Replacements in an antibody Fv modelled against a PadR-domain regulator

An aspartate on one helix of the target lay where both antibody chains met it, its surroundings covered by heavy-chain loops and its backbone reached by a light-chain arginine. The target was a transcription regulator PadR N-terminal domain-containing protein from Alphaproteobacteria. Nothing was measured in a lab: every structure and outcome was a computed prediction.

Target sequence: MRLLVLAMLAETPRHGYEIIKAIEERFGGSYSPSPGVIYPTLAWLDDMGYAVVEAESGARKRYRVTPEGEAFLTANRAAADDLLARGAHGEGGRRPDMPPPVLRAMENLKLAMRLRLRTGPLDETAAEAIASALDAAALAVERSR

Starting Fv: VH: QVQLQESGPGLVKPSETLSLTCTVSGFSIIGRVLHWVRQAPGKGLEWLGVIDVDGFTPYNTPFTSRLTISVDTSKNQFSLKLSSVTAADTAVYYCARSLGNPLDHWGQGTLVTVSS VL: EIVLTQSPDFQSVTPKEKVTITCRASQSVNDYLHWYQQKPDQSPKLLIKHISELESGIPSRFSGSGSGTDFTLTINSLEAEDAATYYCQQRYKNPPTFGQGTKLEIK

This is the structural model for those sequences.
């Protein structure tokens, strides 16, 4: 995440909201980071001296990359490019390769997990049962023909 | 309670390597930004460098050839090594954390004297 | 590197008086200017962040103001415990730099 945010700022100064959109567009809509991830990442970049707030009139602040931030990104360009390439498996502007039945099953799994966690934390027995079911599903996916 | 504590030898001979450790308690160094700053006797404050646990460290330019800052997450510690020291490196050395940009917590400092 | 010049270097002051310390930057530091207090034989302590934001636990008699290149630390109604050296710091451009310090003593 740190490298992705830094890459977006290296293109142009951005508000935190614009960084979320820029990452979402680069991943073709398949991933959109939350404010709860982006703003702590910006705070870290500021603390390291890799990004600073531009002086602007108005209430909203835009971040820009510093020379040290550009040097860090250049030294880690291969890792940043690899992360962007893995995100691009969702293909920008195209429908995911995942068929509707599989999409529906995955959304149902997400909902089931959210509802279960509402009732309290998972004890060790429940966590192992859920993990075993997920491992079995992963094996079935790998072997599907 | 956030606490940082410097430790190391108080006396170092010229041309040798100054080595200090900062031990941190009350927070984990994982995901935190940590600094070294020094103050020569009767002088002002001089920033040396910054690190996080993932390793790339901006150093102050005069020190880039002599300074190494490193981290040991298992001990919640980070360290400073300054090679080829001279009397000009005699100072109180502080470790510090930054949060929101300023250095919000400082260690007590440790005096290192460079003398034969 | 950005040079911060404080004024005065030293001031002897009477309790209950208002004290003003200035910090001038050689170029704009936006709002990346912070103030620290260092009492004798102690480490620096953060007082004010981003020009005017009082750090938690710092008495309200301390305040900061300014913009761009000219900044001020004010102590309203000085107390004896405020005898210390005060430093401004910029973290807008690397390397971070500190002012030379302003020493306050009680008459």
């Amino acid at each position: 995440m740190r490298l992705l945010v830094l890459a977006m700022l290296a293109e142009t100064p951005r508000h935190g909201y614009e960084i979320i959109k820029a990452i979402e567009e680069r991943f073709g809509g398949s991933y959109s980071p939350s404010p709860g991830v982006i703003y702590p990442t910006l705070a870290w970049l500021d603390d390291m001296g890799y990004a600073v707030v531009e002086a602007e009139s108005g209430a909203r602040k835009r971040y820009r990359v510093t020379p040290e931030g550009e040097a860090f990104l250049t030294a880690n360009r291969a890792a940043a490019d690899d992360l962007l390439a893995r995100g691009a498996h969702g293909e920008g502007g195209r429908r995911p390769d995942m068929p509707p039945p599989v999409l529906r099953a995955m959304e149902n799994l997400k909902l089931a997990m959210r509802l279960r966690l509402r009732t309290g934390p998972l004890d060790e027995t429940a966590a192992e049962a859920i993990a075993s079911a997920l491992d079995a599903a992963a094996l079935a996916v790998e072997r599907s023909r | 309670q956030v606490q940082l504590q410097e430790s190391g030898p108080g006396l170092v001979k010229p041309s040798e390597t100054l080595s200090l450790t900062c031990t941190v308690s009350g927070f984990s160094i994982i995901g935190r930004v940590l600094h070294w700053v020094r103050q020569a006797p009767g002088k002002g404050l001089e920033w040396l460098g910054v690190i996080d646990v993932d390793g790339f460290t901006p150093y102050n330019t005069p020190f880039t050839s002599r300074l190494t800052i490193s981290v040991d997450t298992s001990k919640n510690q980070f360290s400073l090594k300054l090679s080829s020291v001279t009397a000009a490196d005699t100072a109180v050395y502080y470790c510090a954390r930054s949060l929101g940009n300023p250095l919000d917590h400082w260690g007590q400092g440790t005096l290192v004297t460079v003398s034969s | 590197e950005i040079v911060l010049t404080q004024s005065p270097d030293f001031q002897s002051v009477t309790p209950k008086e208002k004290v003003t310390i200035t910090c001038r930057a050689s170029q704009s530091v936006n709002d990346y200017l912070h103030w620290y207090q260092q009492k004798p034989d102690q480490s620096p302590k953060l007082l004010i962040k981003h020009i005017s934001e009082l750090e938690s636990g710092i008495p309200s008699r301390f305040s900061g103001s300014g913009s761009g290149t000219d900044f001020t630390l004010t102590i309203n109604s000085l107390e004896a415990e405020d005898a210390a050296t005060y430093y401004c710091q910029q973290r807008y451009k690397n390397p971070p730099t500190f002012g030379q310090g302003t020493k306050l003593e009680i008459k």

Numbering ran sequentially along each chain, without an antibody scheme. The aspartate was target D47, between D46, which accepted hydrogen bonds from both chains, and M48, which lay against heavy-chain V33, V50 and D52. Each variant was made from and compared with the baseline, the best design up to that point.

The first variant changed F to N at heavy-chain position 56, and predicted affinity was far lower. This CDR-H2 ring had rested on target F72, and the variant could not be placed reliably. A small polar amide was probably a poor partner for that aromatic surface. The starting design remained the baseline.

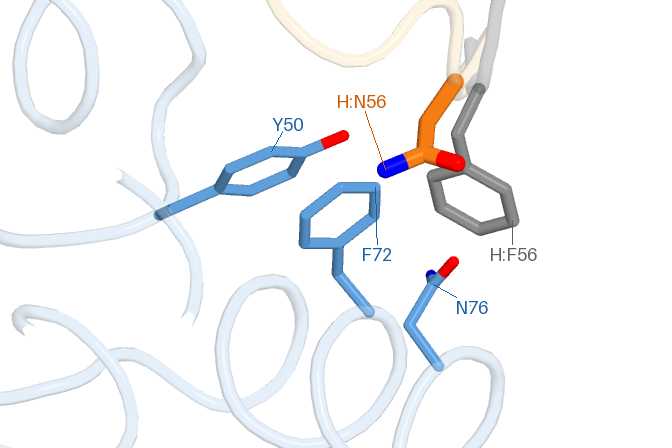
Heavy-chain F to N at position 56, with the old side chain gray, the new one orange and target Y50, F72 and N76 blue. These views use one predicted model apiece and draw its polar contacts as dashes; the text goes by what most predictions agree on, which may be fewer bonds.

L to P at heavy-chain position 99 gave much lower predicted affinity. The leucine, in CDR-H3, had only grazed target D47, yet no dependable binding mode remained. Proline may have distorted the neighbouring backbone, where heavy-chain G100 and N101 hydrogen-bonded to D47.

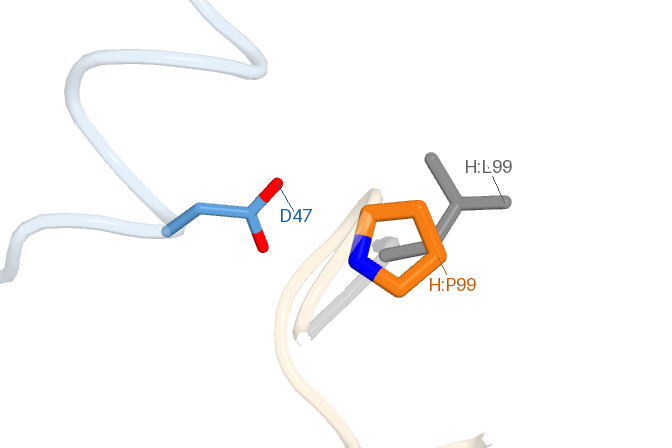
Heavy-chain L to P at position 99, beside target D47.

With D to W at heavy-chain position 52 and N to F at light-chain position 30, predicted affinity was far lower. The CDR-H2 aspartate had formed a salt bridge with target R2 and a hydrogen bond to W44, while the CDR-L1 asparagine had bonded to the target backbone at V53. Bulky aromatics seemed ill suited to these polar roles, but the complex was uncertain and neither replacement could be blamed alone.

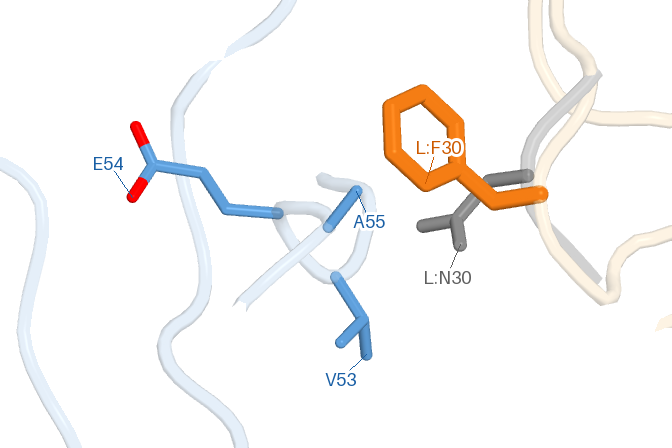
Light-chain N to F at position 30, with target V53, E54 and A55.

F to L at heavy-chain position 56 came with N to L at light-chain position 94, and predicted affinity was much lower. The original residues had lain against target F72 and E68 respectively, and their successors could not be located with confidence. Leucine offered neither a flat ring for F72 nor a polar group for E68, so either change could have mattered.

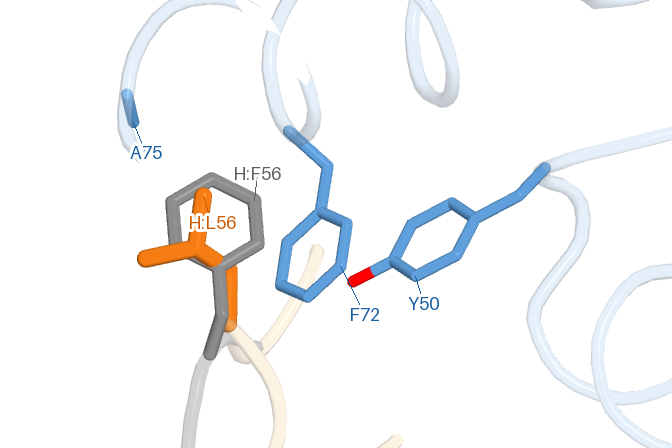
Heavy-chain F to L at position 56, near target Y50, F72 and A75.

Pairing F to N at heavy-chain position 56 with D to T at light-chain position 31 left predicted affinity far lower. The variant, which had no convincing fit, lacked both the ring against target F72 and the CDR-L1 charge that had paired with target K61. The heavy-chain replacement had been very costly alone, so little could be learned about the threonine.

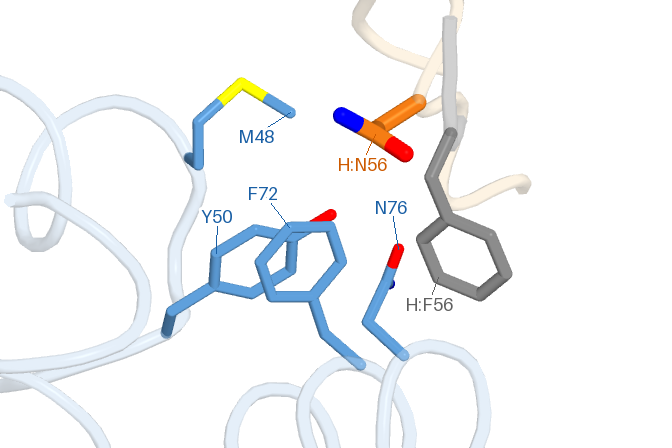
Heavy-chain F to N at position 56, among target M48, Y50, F72 and N76.

When N went to S at light-chain position 94, predicted affinity was much lower. The CDR-L3 asparagine had sat against target E68, and the variant's placement was doubtful. Serine was also polar but shorter, which suggested that the amide's reach or shape mattered.

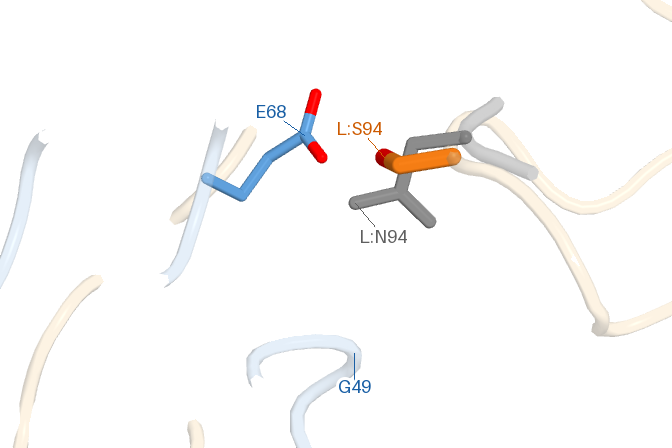
Light-chain N to S at position 94, with target G49 and E68.

S to G at heavy-chain position 98, together with N to L at light-chain position 94, made predicted affinity far lower. The serine had only brushed target D47, whereas the asparagine had leaned on target E68. Glycine might have loosened CDR-H3, or leucine might have sat badly by the carboxylate, and there was no trustworthy complex to help tell these apart.

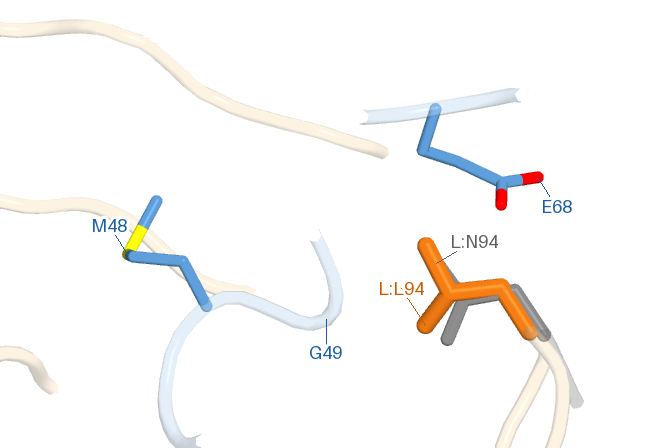
Light-chain N to L at position 94, near target M48, G49 and E68.

P to Y at heavy-chain position 58 gave higher predicted affinity. In CDR-H2, proline had rested on target Y50, while tyrosine lay against target E68 instead, and heavy-chain S98 settled against target D47. The longer reach or the release of proline's backbone constraint could have helped. This variant became the baseline.

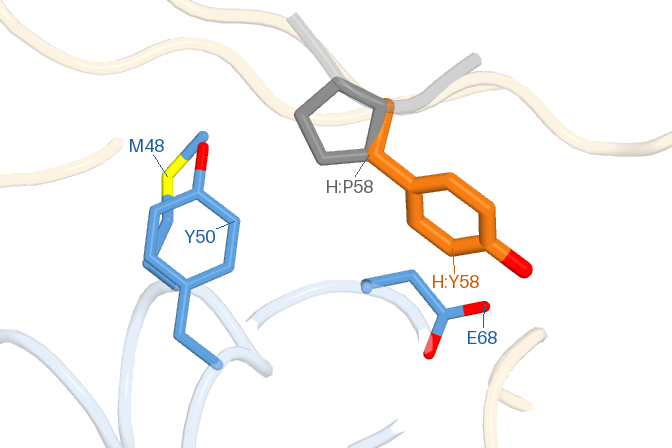
Heavy-chain P to Y at position 58, with target M48, Y50 and E68.

The next variant combined Y to H at heavy-chain position 58 with N to H at heavy-chain position 101, and its predicted affinity was lower. H58 still touched target E68. In CDR-H3, H101 kept the backbone bond to target D47 but merely rested against D46, where asparagine had made a hydrogen bond, and heavy-chain S98 lost its packing with D47. The missing bond was a plausible cause, though the replacements were not separated.

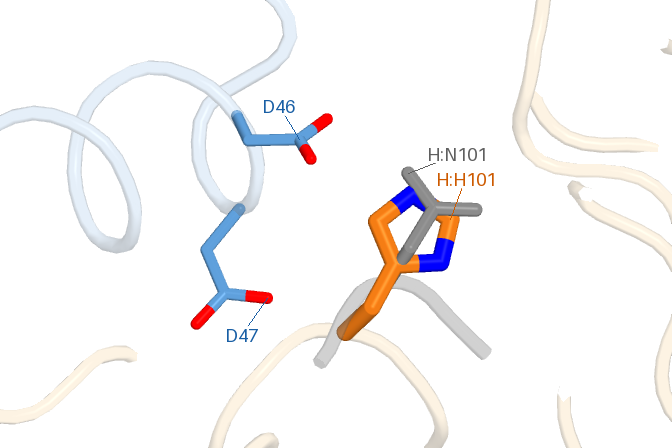
Heavy-chain N to H at position 101, beside target D46 and D47.

After N to E at light-chain position 30, predicted affinity was far lower. In the baseline, the asparagine had hydrogen-bonded to the target backbone at V53 and E54 and touched A55. The variant found no reliable orientation, perhaps because glutamate's side chain could not donate a hydrogen bond and brought negative charge to an acidic stretch.

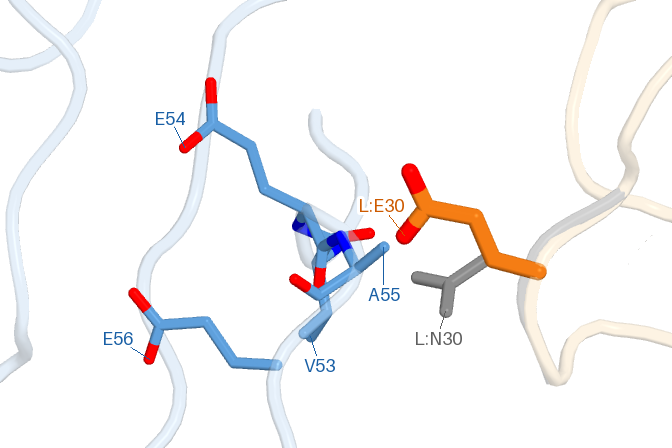
Light-chain N to E at position 30, alongside target V53, E54, A55 and E56.

I to L at heavy-chain position 51 and L to Y at heavy-chain position 99 together gave much lower predicted affinity. The old side chains had made only glancing contact with target M48 and D47 respectively, and the new ones could not be placed confidently. The contacts did not explain so large a loss.

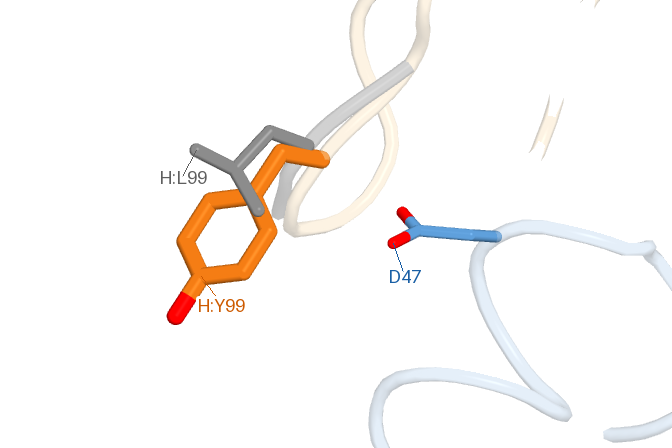
Heavy-chain L to Y at position 99, next to target D47.

For G to E at heavy-chain position 31, predicted affinity was far lower. This CDR-H1 glycine had just skimmed target W44, and the variant's binding mode was unresolved. There may have been little room for a side chain, or the loop may have needed glycine's flexibility.

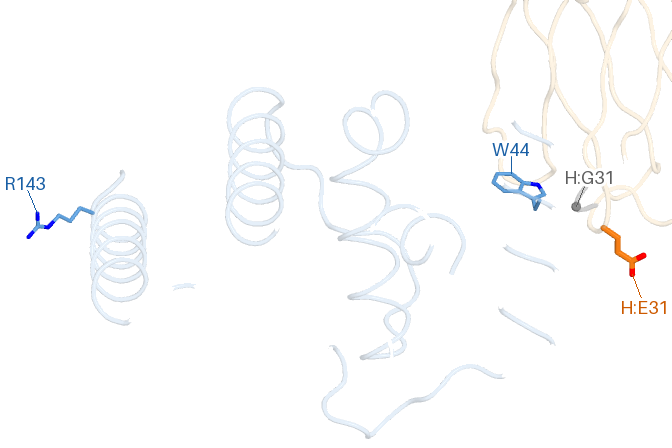
Heavy-chain G to E at position 31, with target W44 and R143.

With Y to N at heavy-chain position 58, predicted affinity was higher. Asparagine stayed against target E68 and added a hydrogen bond to the backbone of target M48. The heavy-chain T57 backbone now bonded to target Y50, and heavy-chain S98 exchanged its packing against target D47 for a hydrogen bond. The smaller residue may have let the loop sit closer, and this variant became the baseline.

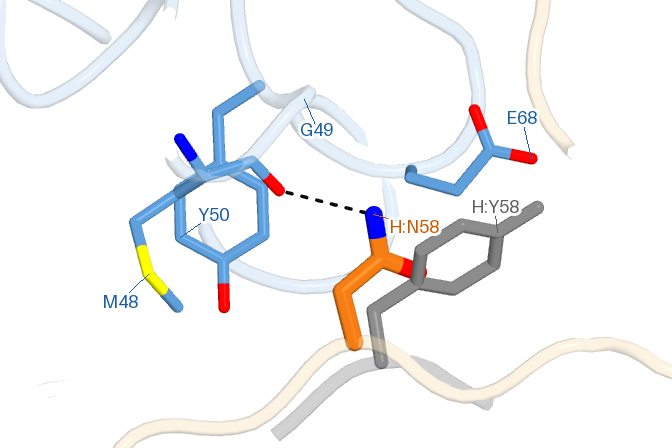
Heavy-chain Y to N at position 58, among target M48, G49, Y50 and E68.

N to M at heavy-chain position 58 came with D to S at light-chain position 31, and predicted affinity was higher. Methionine lay across target G49, Y50 and E68, while the hydrogen bonds from heavy-chain positions 57, 58 and 98 disappeared. Light-chain D31 had by then lost its steady contact with the target, and serine made none either. Broader packing by the flexible methionine was a likely explanation, but removing a charge near an acidic surface could also have contributed. Both replacements entered the baseline.

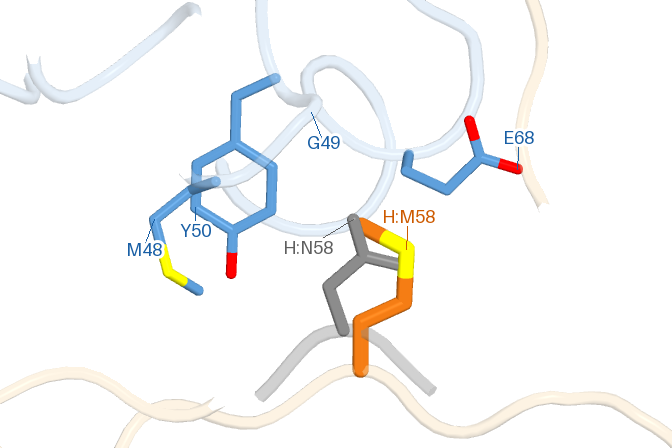
Heavy-chain N to M at position 58, with target M48, G49, Y50 and E68.

S to N at heavy-chain position 98, combined with Y to V at light-chain position 92, left predicted affinity much lower. The serine had scarcely met target D47, but the CDR-L3 tyrosine had covered target V52 and hydrogen-bonded to R64. Valine lacked the reach and the hydroxyl for that role, although with no dependable complex the asparagine could not be cleared. The baseline stayed as it was.

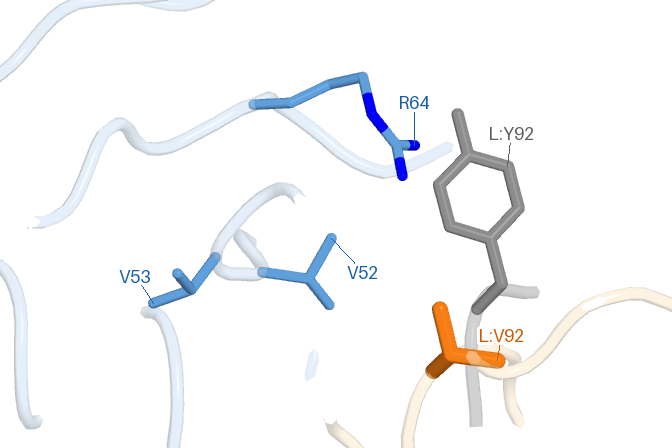
Light-chain Y to V at position 92, near target V52, V53 and R64.

The best design overall differed from the start by P to M at heavy-chain position 58 and D to S at light-chain position 31. Its predicted affinity was far higher than the start's, and its interface was modelled with moderate confidence.

Final Fv: VH: QVQLQESGPGLVKPSETLSLTCTVSGFSIIGRVLHWVRQAPGKGLEWLGVIDVDGFTMYNTPFTSRLTISVDTSKNQFSLKLSSVTAADTAVYYCARSLGNPLDHWGQGTLVTVSS VL: EIVLTQSPDFQSVTPKEKVTITCRASQSVNSYLHWYQQKPDQSPKLLIKHISELESGIPSRFSGSGSGTDFTLTINSLEAEDAATYYCQQRYKNPPTFGQGTKLEIK

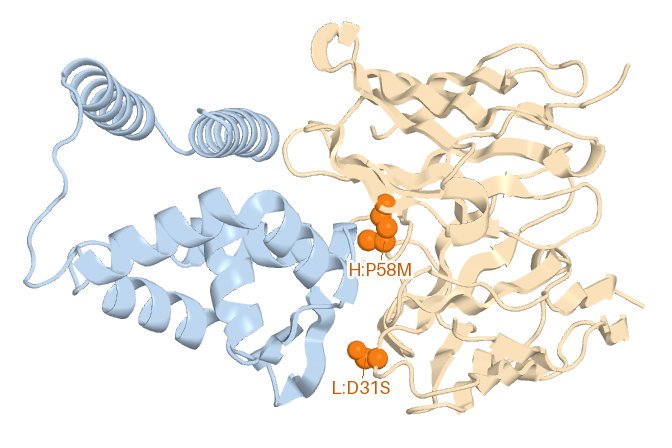
The whole final complex, with the target pale blue, the binder pale orange and side chains that differ from the start as orange spheres.

The predictions favored a binder that met target D46 and D47 with hydrogen bonds, from heavy-chain G100 and N101 and light-chain Y32 and R91, and covered target M48 with the small hydrophobic heavy-chain V33 and V50. In the final model, acidic heavy-chain D52 and D54 paired with target R2, and D54 also with R143. Most of these positions were never varied, so their roles rested on the modelled contacts.

Around that centre, the predictions favored an aromatic ring at heavy-chain 56 against target F72, tyrosine at light-chain 92 against target V52 and R64, and asparagines at light-chain 30 and 94 for the target's V53 strand and E68 respectively. Heavy-chain 58 did better with a side chain that reached target E68, and best with methionine in the company of light-chain S31. The predictions argued against asparagine at heavy-chain 56, serine at light-chain 94, proline at heavy-chain 99, and glutamate at light-chain 30 or heavy-chain 31.